A lysine sits in a short loop of barrier-to-autointegration factor, flanked by helices that mix leucines with acidic side chains. This patch is the target of the antibody Fv examined here.

Target sequence: MTTSQKHRDFVAEPMGEKPVGSLAGIGEVLGKKLEDKGFDKAYVVLGQFLVLKKDEDLFREWLKDTCGANAKQSRDCFGCLREWCDAFL

Starting Fv: VH: QVQLVQSGAEVKKPGASVKVSCKAFGYTDTDFLIHWVRQAPGQGLEWVGWIYPKYGITRYAQKFQGRVTMTRDTSISTAYMELSRLRSDDTAVYYCARASVQSNWAADSWGQGTMVTVSS VL: DIQMTQSPSSVSASVGDRVTIACQASQYISNDLNWYQQRPGKAPQLLIYAASNLQSGVPSRFSGSGSGTDFTLTINSLQPEDFATYYCQQDYTGLFTFGGGTKLEIK

Predicted complex (target, then binder):
């Protein structure tokens, strides 16, 4: 797996109250768009990920629809959440 | 409440295709899956696949990969399942079922079923 | 593919009895296990989702328990309308797999 430092940092520990921008692939622009729709914490996005049964295509399309994520951004965010869930759930 | 109404019974010869429709009534939520599940006479339930109509995304059971196509027309709230190269052991009642977040994506509403009979 | 093993395949019981039906997954599925009832000649109906949550309109005599790989459906105080076949089903990966079914016959 090719992962960023942001990804490795996120999956290294429980997410707690970390802001949405802590997720891999979610920078300041996408984070703001997500915050505006009520997804201000990483755990709220995790909630949506779980509602979509951790399905890659469903989650990535939802992220694109919700905040305009491109293919790389949505892939990175999905991978980050999947790996976090594998470690802590 | 949500009601799923399926197309009528079909009788087909081996090698043909069948397309079953499933129309949703009484609901405007766009965030749901439509599952297709079949049941051969006297047998248990067998999952065929699902479609997520909002995005057109599909998943098929491996047994049906290459023979099944699921589509939708969101303008008329209808999902379709087409099964090709039919064999006699495809004889079954085919159900559509809706899954949404309210029941953690379990199949919480079912159509009445469509009997598909494949005989020479 | 995740395999779901259901037992027993059939059971006969009297009105008022307590009946327990087991379902085992071939691998860990958390609590992503649903139970369905199918009366003869009818479409299946959801009874329990996420292992233990009762679907709206389902009588409280039905209950579900378990997590991981081993799950149980219990019917307390069996009623005549409970004559049906019961199916467990996993959706851990977003793909359905059904158990083989348990036919409940009322004596």
């Amino acid at each position: 797996m090719t992962t960023s430092q942001k990804h490795r940092d996120f999956v290294a520990e429980p997410m707690g109250e970390k802001p949405v921008g802590s997720l891999a692939g979610i920078g300041e622009v996408l984070g703001k768009k997500l915050e505006d729709k009520g997804f201000d914490k990483a755990y709220v996005v995790l909630g949506q990920f779980l509602v979509l049964k951790k399905d890659e295509d469903l989650f990535r399309e939802w992220l694109k629809d919700t905040c305009g994520a491109n293919a790389k951004q949505s892939r990175d965010c999905f991978g980050c959440l999947r790996e976090w869930c594998d470690a802590f759930l | 409440q949500v009601q799923l109404v399926q197309s009528g019974a079909e009788v087909k010869k081996p090698g043909a295709s069948v397309k079953v429709s499933c129309k949703a009534f009484g609901y405007t939520d766009t965030d749901f899956l439509i599952h297709w599940v079949r049941q051969a006479p006297g047998q248990g339930l067998e999952w065929v696949g699902w479609i997520y109509p909002k995005y057109g995304i599909t998943r098929y059971a491996q047994k049906f990969q290459g023979r099944v196509t699921m589509t939708r027309d969101t303008s008329i709230s209808t999902a379709y399942m087409e099964l090709s190269r039919l064999r006699s052991d495809d004889t079954a009642v085919y159900y559509c079922a809706r899954a949404s977040v309210q029941s953690n994506w379990a199949a919480d509403s079912w159509g009445q079923g469509t009997m598909v009979t494949v005989s020479s | 593919d995740i395999q779901m093993t259901q037992s027993p395949s059939s059971v006969s019981a009297s009105v008022g009895d307590r009946v327990t039906i087991a379902c085992q997954a071939s691998q860990y599925i958390s609590n992503d296990l649903n139970w369905y009832q199918q009366r003869p000649g009818k479409a299946p109906q959801l009874l329990i989702y996420a292992a233990s949550n009762l679907q709206s309109g389902v009588p409280s005599r039905f209950s579900g328990s378990g997590s991981g790989t081993d799950f149980t459906l219990t019917i307390n105080s069996l009623q005549p309308e409970d004559f049906a076949t019961y199916y467990c089903q996993q959706d851990y990966t977003g793909l359905f797999t059904f158990g083989g079914g348990t036919k409940l016959e009322i004596k």

All structures and outcomes here are computed predictions, and experiments might tell a different story. Numbering is sequential along each chain. Binder residues are marked heavy or light, and all others belong to the target. Each candidate is made from and compared with the baseline, the best design so far.

Heavy V101 rests against target V51. What does mutating V to I at position 101 do?

Prediction: The candidate ranks about level with the baseline and is not kept. Isoleucine meets the same V51, so its extra carbon seems to add little.

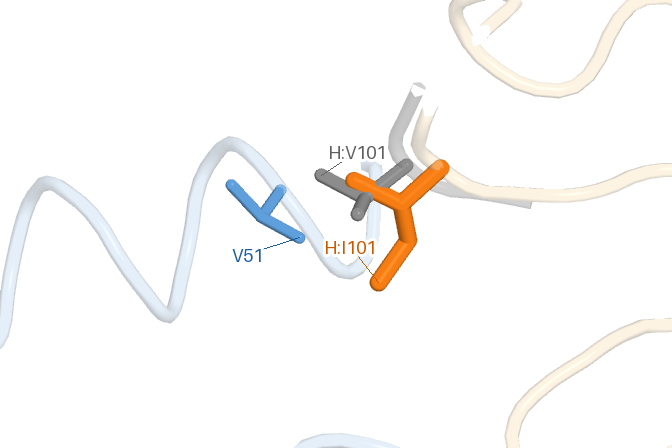
Heavy V to I at position 101 beside V51, with the old side chain gray, the new one orange and the target blue. Here and below, any dashes link polar atoms that lie close in one sampled model; some don't hold up in repeat predictions, and the text doesn't count them.

Heavy Y55 lies against E61 and W62 and hydrogen-bonds to D65, while heavy I57 touches D57 and L58. What about Y to N at position 55 with I to F at position 57?

Prediction: It scores far below the baseline, with no reliable binding pose. Asparagine may be too short, or phenylalanine too bulky.

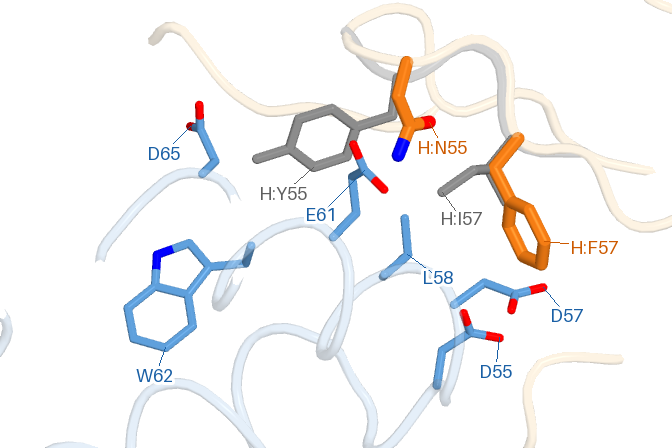
Heavy Y to N at position 55 and I to F at position 57, overlaid on the baseline pose near D57, L58, E61 and D65.

Heavy Y52 contacts L58, and heavy N104 grazes K53. How does Y to K at position 52 fare with N to D at position 104?

Prediction: The pair ranks far worse, and the Fv cannot be placed with confidence. A charge beside nonpolar L58 is a plausible cause, though either mutation could contribute.

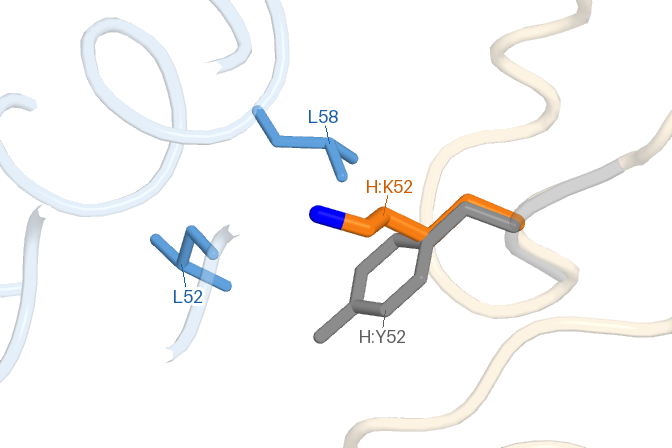
Heavy Y to K at position 52, overlaid on the baseline pose near L52 and L58.

Heavy I57 touches D57 and L58, and light D32 forms a salt bridge with K53, the loop lysine. What follows from heavy I to L at position 57 with light D to I at position 32?

Prediction: This is predicted to be strongly deleterious. No dependable pose emerges, perhaps because a charge pair is removed or because leucine branches differently.

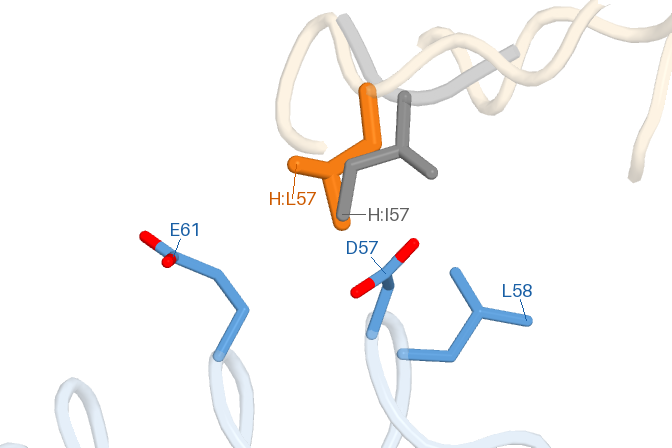
Heavy I to L at position 57, near D57, L58 and E61.

Heavy W50 covers D55 and L58, and heavy Y52 also meets L58. What of W to K at position 50 with Y to L at position 52?

Prediction: The candidate ranks far worse, and its placement is uncertain. Removing both aromatic side chains probably leaves L58 poorly covered.

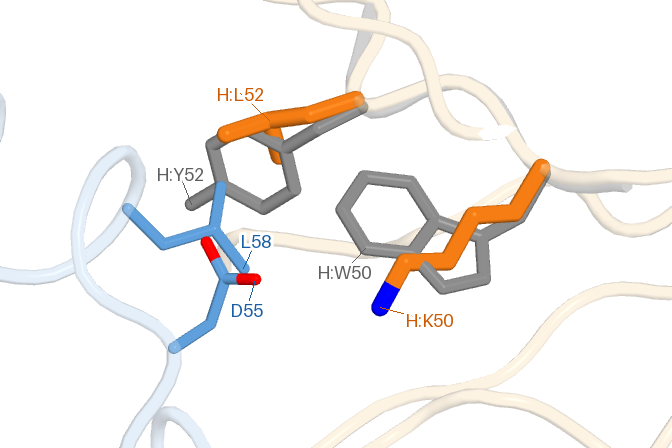
Heavy W to K at position 50 and Y to L at position 52, overlaid on the baseline pose near D55 and L58.

What if the only mutation is heavy Y to R at position 52, replacing a ring that touches L58?

Prediction: It scores far below the baseline, without a trustworthy pose. This isolates the position and suggests that L58 suits an aromatic neighbor better than a flexible, charged one.

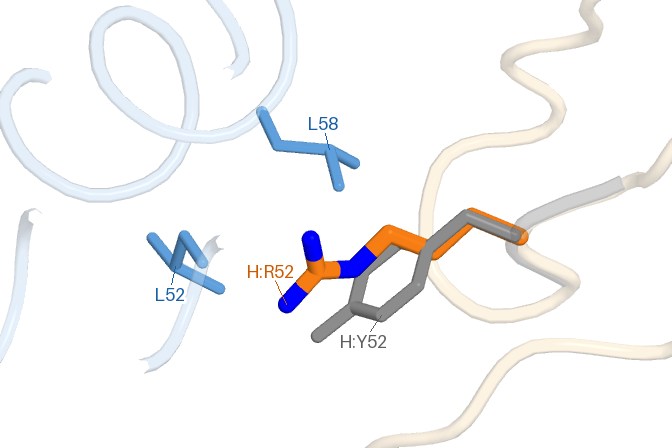
Heavy Y to R at position 52, overlaid on the baseline pose near L52 and L58.

Light Y92 only brushes target K54. How does Y to R at position 92 compare?

Prediction: The mutation is predicted to be neutral and is not kept. Arginine brings a like charge near target K54, but both may be exposed enough to tolerate it.

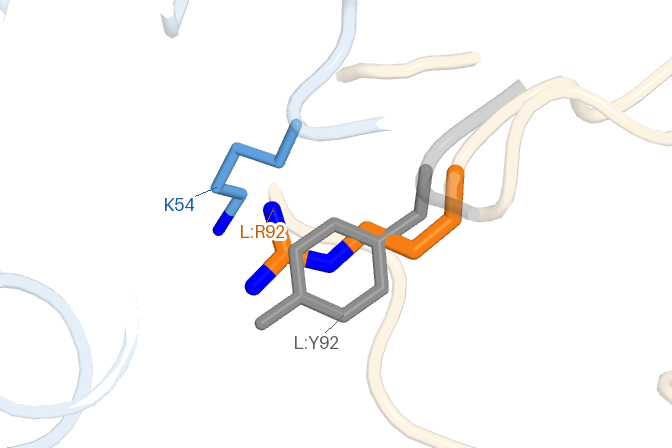
Light Y to R at position 92, beside target K54.

Light D32 pairs with K53, and light Y92 skims target K54. What about D to H at position 32 with Y to F at position 92?

Prediction: Together they rank far worse and give no convincing pose. The lost acid is the likelier cause, since the light chain tolerates arginine at position 92, but neither mutation is tested alone.

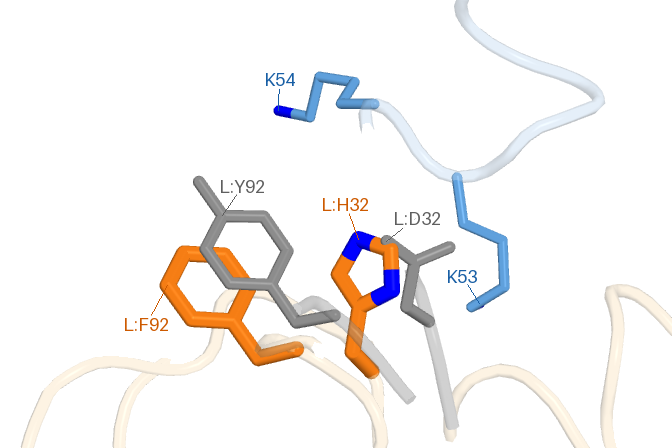
Light D to H at position 32 and Y to F at position 92, near target K53 and K54.

Light G94 hardly reaches K53. What does G to N at position 94 do?

Prediction: This candidate scores far above the baseline and replaces it. Asparagine hydrogen-bonds to D55, probably helping by giving that acid a donor. Heavy W105 shifts its packing from V51 to L52 and L58, heavy V101 eases off V51, and light D91 gains a backbone hydrogen bond to K53.

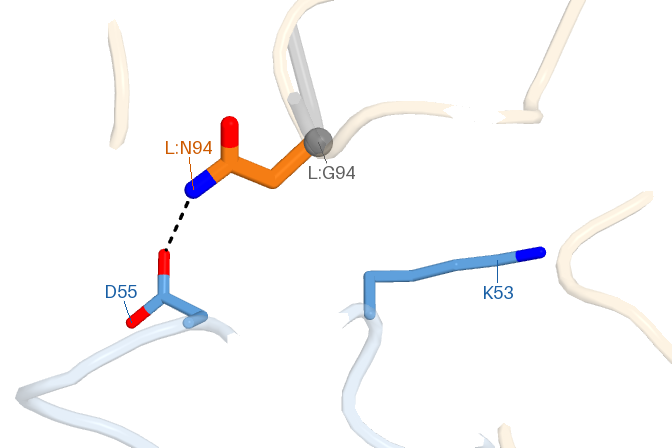
Light G to N at position 94, near K53 and D55.

Heavy R59 forms salt bridges with D55 and D57, and light N94 bonds to D55. What follows from heavy R to K at position 59 with light N to D at position 94?

Prediction: The pair is predicted to be strongly deleterious. Lysine bridges only to D55, and the new aspartate presses a like charge against that same acid. Either could outweigh the packing regained by heavy W50 and heavy V101.

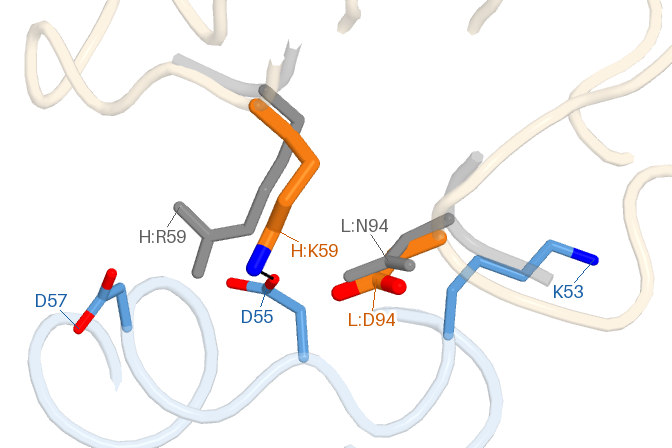
Heavy R to K at position 59 and light N to D at position 94, near K53, D55 and D57.

Neither heavy D29 nor heavy S100 steadily touches the target. How does D to F at position 29 fare with S to D at position 100?

Prediction: It ranks better, and both mutations join the baseline. Neither new residue makes a steady contact, but heavy Q102 gains a hydrogen bond to Q48 and heavy W50 settles against D55. Heavy Y55 leaves W62, and light D91 loses its K53 salt bridge. The loops may be rearranging, though the contacts do not show which mutation matters.

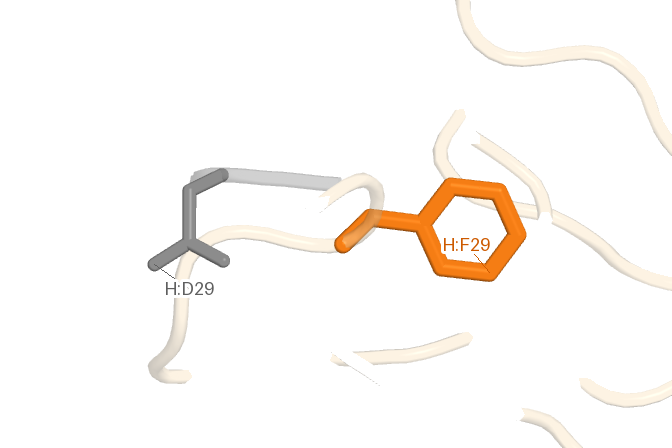
Heavy D to F at position 29, with the old binder overlaid on the new pose and no target residue close enough to draw.

Heavy V101 now just grazes V51, L52 and L58. What does V to I at position 101 do in this setting?

Prediction: It scores about the same, so the baseline stands. Isoleucine leans on L52, and light D32 and light D91 regain salt bridges to K53, yet these contacts bring no clear advantage.

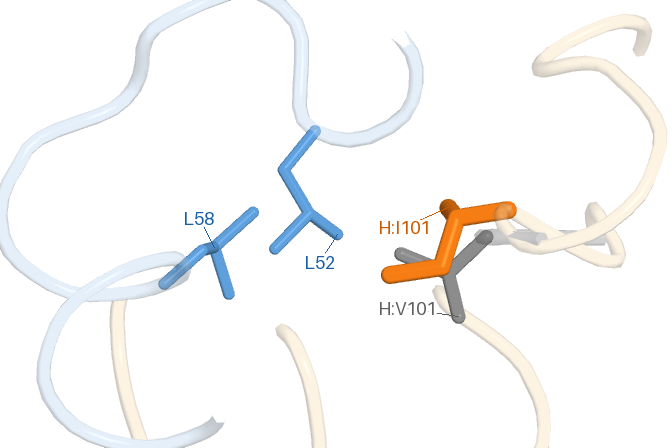
Heavy V to I at position 101, near L52 and L58.

Light D91 has a backbone hydrogen bond to K53, which light T93 only brushes. What of D to W at position 91 with T to S at position 93?

Prediction: The candidate ranks far worse. Both contacts persist and light D32 pairs with K53, while heavy W50 loses its packing against D55. This hardly explains so large a drop, though a bulky ring may suit the lysine's surroundings less than an acid does.

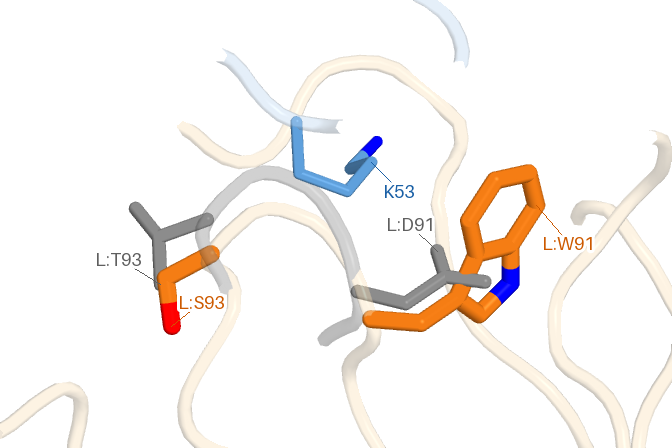
Light D to W at position 91 and T to S at position 93, beside K53.

Heavy Y55 now lies along E61 and D65, hydrogen-bonding to the latter. How does Y to M at position 55 compare?

Prediction: Methionine scores far below tyrosine. It keeps only the E61 contact, and heavy I57 loses its own contact with E61. The ring and its hydroxyl probably supply the reach and the donor that D65 needs.

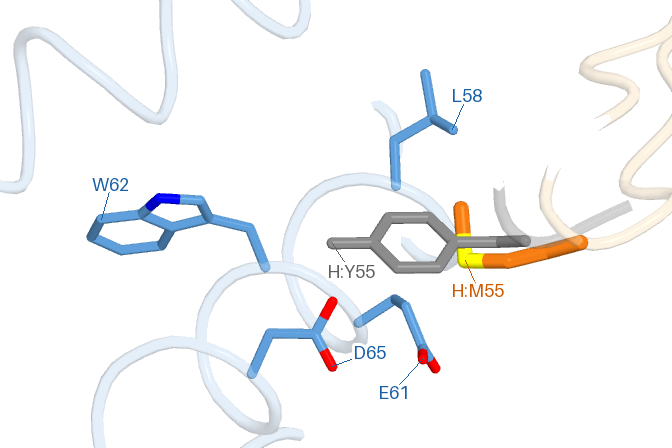
Heavy Y to M at position 55, near L58, E61, W62 and D65.

Heavy V101 skims V51, L52 and L58, while light F96 has no steady target contact. What about heavy V to I at position 101 with light F to P at position 96?

Prediction: The combination is predicted to be beneficial and becomes the baseline. Isoleucine nestles against both L52 and L58, while proline makes no steady contact. Since isoleucine alone is neutral, the gain seems to need proline, perhaps through a change in loop shape.

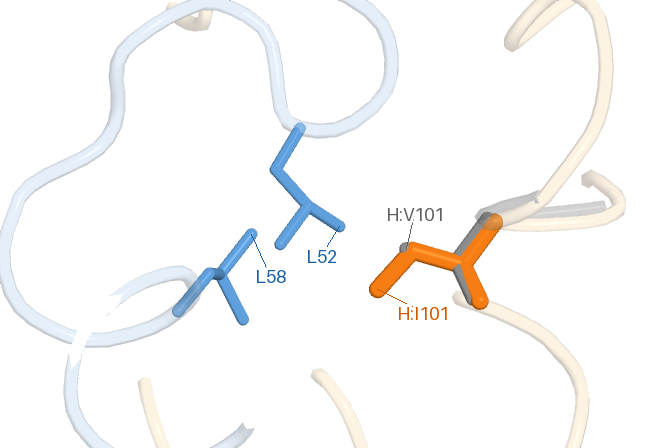
Heavy V to I at position 101, beside L52 and L58.

Heavy Q102 hydrogen-bonds to Q48, and light N94 touches and bonds to D55. What follows from heavy Q to L at position 102 with light N to S at position 94?

Prediction: It ranks worse. Serine preserves both D55 interactions, whereas leucine merely grazes Q48 and V51, making the lost Q48 bond the likelier cause.

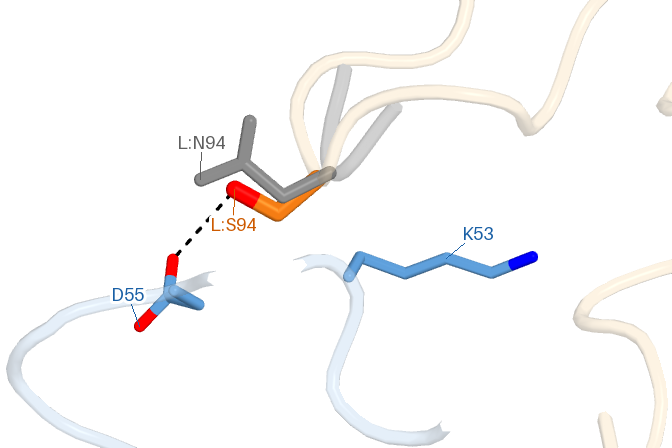
Light N to S at position 94, near K53 and D55.

Heavy Q102 bonds to Q48, and light P96 has no steady target partner. How does heavy Q to E at position 102 fare with light P to Y at position 96?

Prediction: This candidate scores below the baseline. Glutamate keeps the Q48 bond and tyrosine makes no steady contact, so the contacts leave the drop unexplained. The added charge or the loss of proline could be responsible.

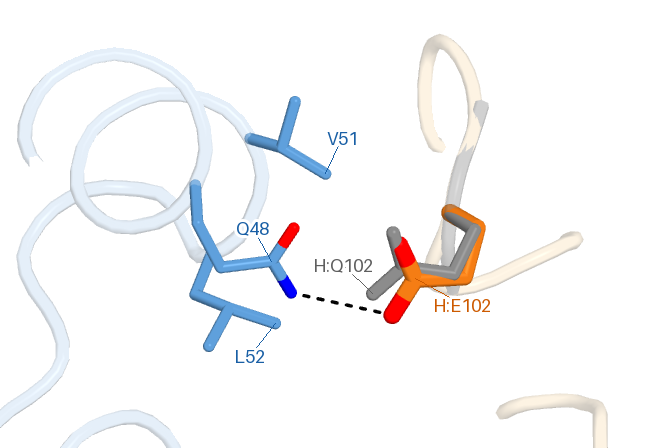
Heavy Q to E at position 102, near Q48, V51 and L52.

The best design overall ranks far better than the start and has a confidently predicted interface. Its heavy chain carries D to F at position 29, S to D at position 100 and V to I at position 101. Its light chain carries G to N at position 94 and F to P at position 96.

Final Fv: VH: QVQLVQSGAEVKKPGASVKVSCKAFGYTFTDFLIHWVRQAPGQGLEWVGWIYPKYGITRYAQKFQGRVTMTRDTSISTAYMELSRLRSDDTAVYYCARADIQSNWAADSWGQGTMVTVSS VL: DIQMTQSPSSVSASVGDRVTIACQASQYISNDLNWYQQRPGKAPQLLIYAASNLQSGVPSRFSGSGSGTDFTLTINSLQPEDFATYYCQQDYTNLPTFGGGTKLEIK

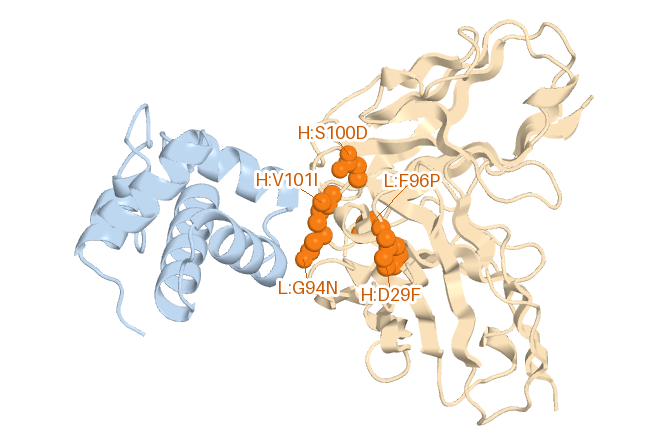
The final complex, with the target pale blue, the binder pale orange and side chains that differ from the start as orange spheres.

Against this target, the predictions favor a nonpolar cover for L58, built from aromatic heavy W50, heavy Y52 and heavy W105 and aliphatic heavy I57 and heavy I101. They favor donors and positive charges for the surrounding acids: heavy Y55 and heavy K54 for D65, heavy R59 for D55 and D57, and light N94 for D55. Heavy Q102 offers Q48 an uncharged polar partner. Acidic light D32 and light D91 near K53 also look worth keeping, as does light P96, though that evidence comes from paired mutations. The predictions disfavor replacing the rings over L58 with charges, removing the tyrosine that reaches D65 and, probably, placing an acid beside D55.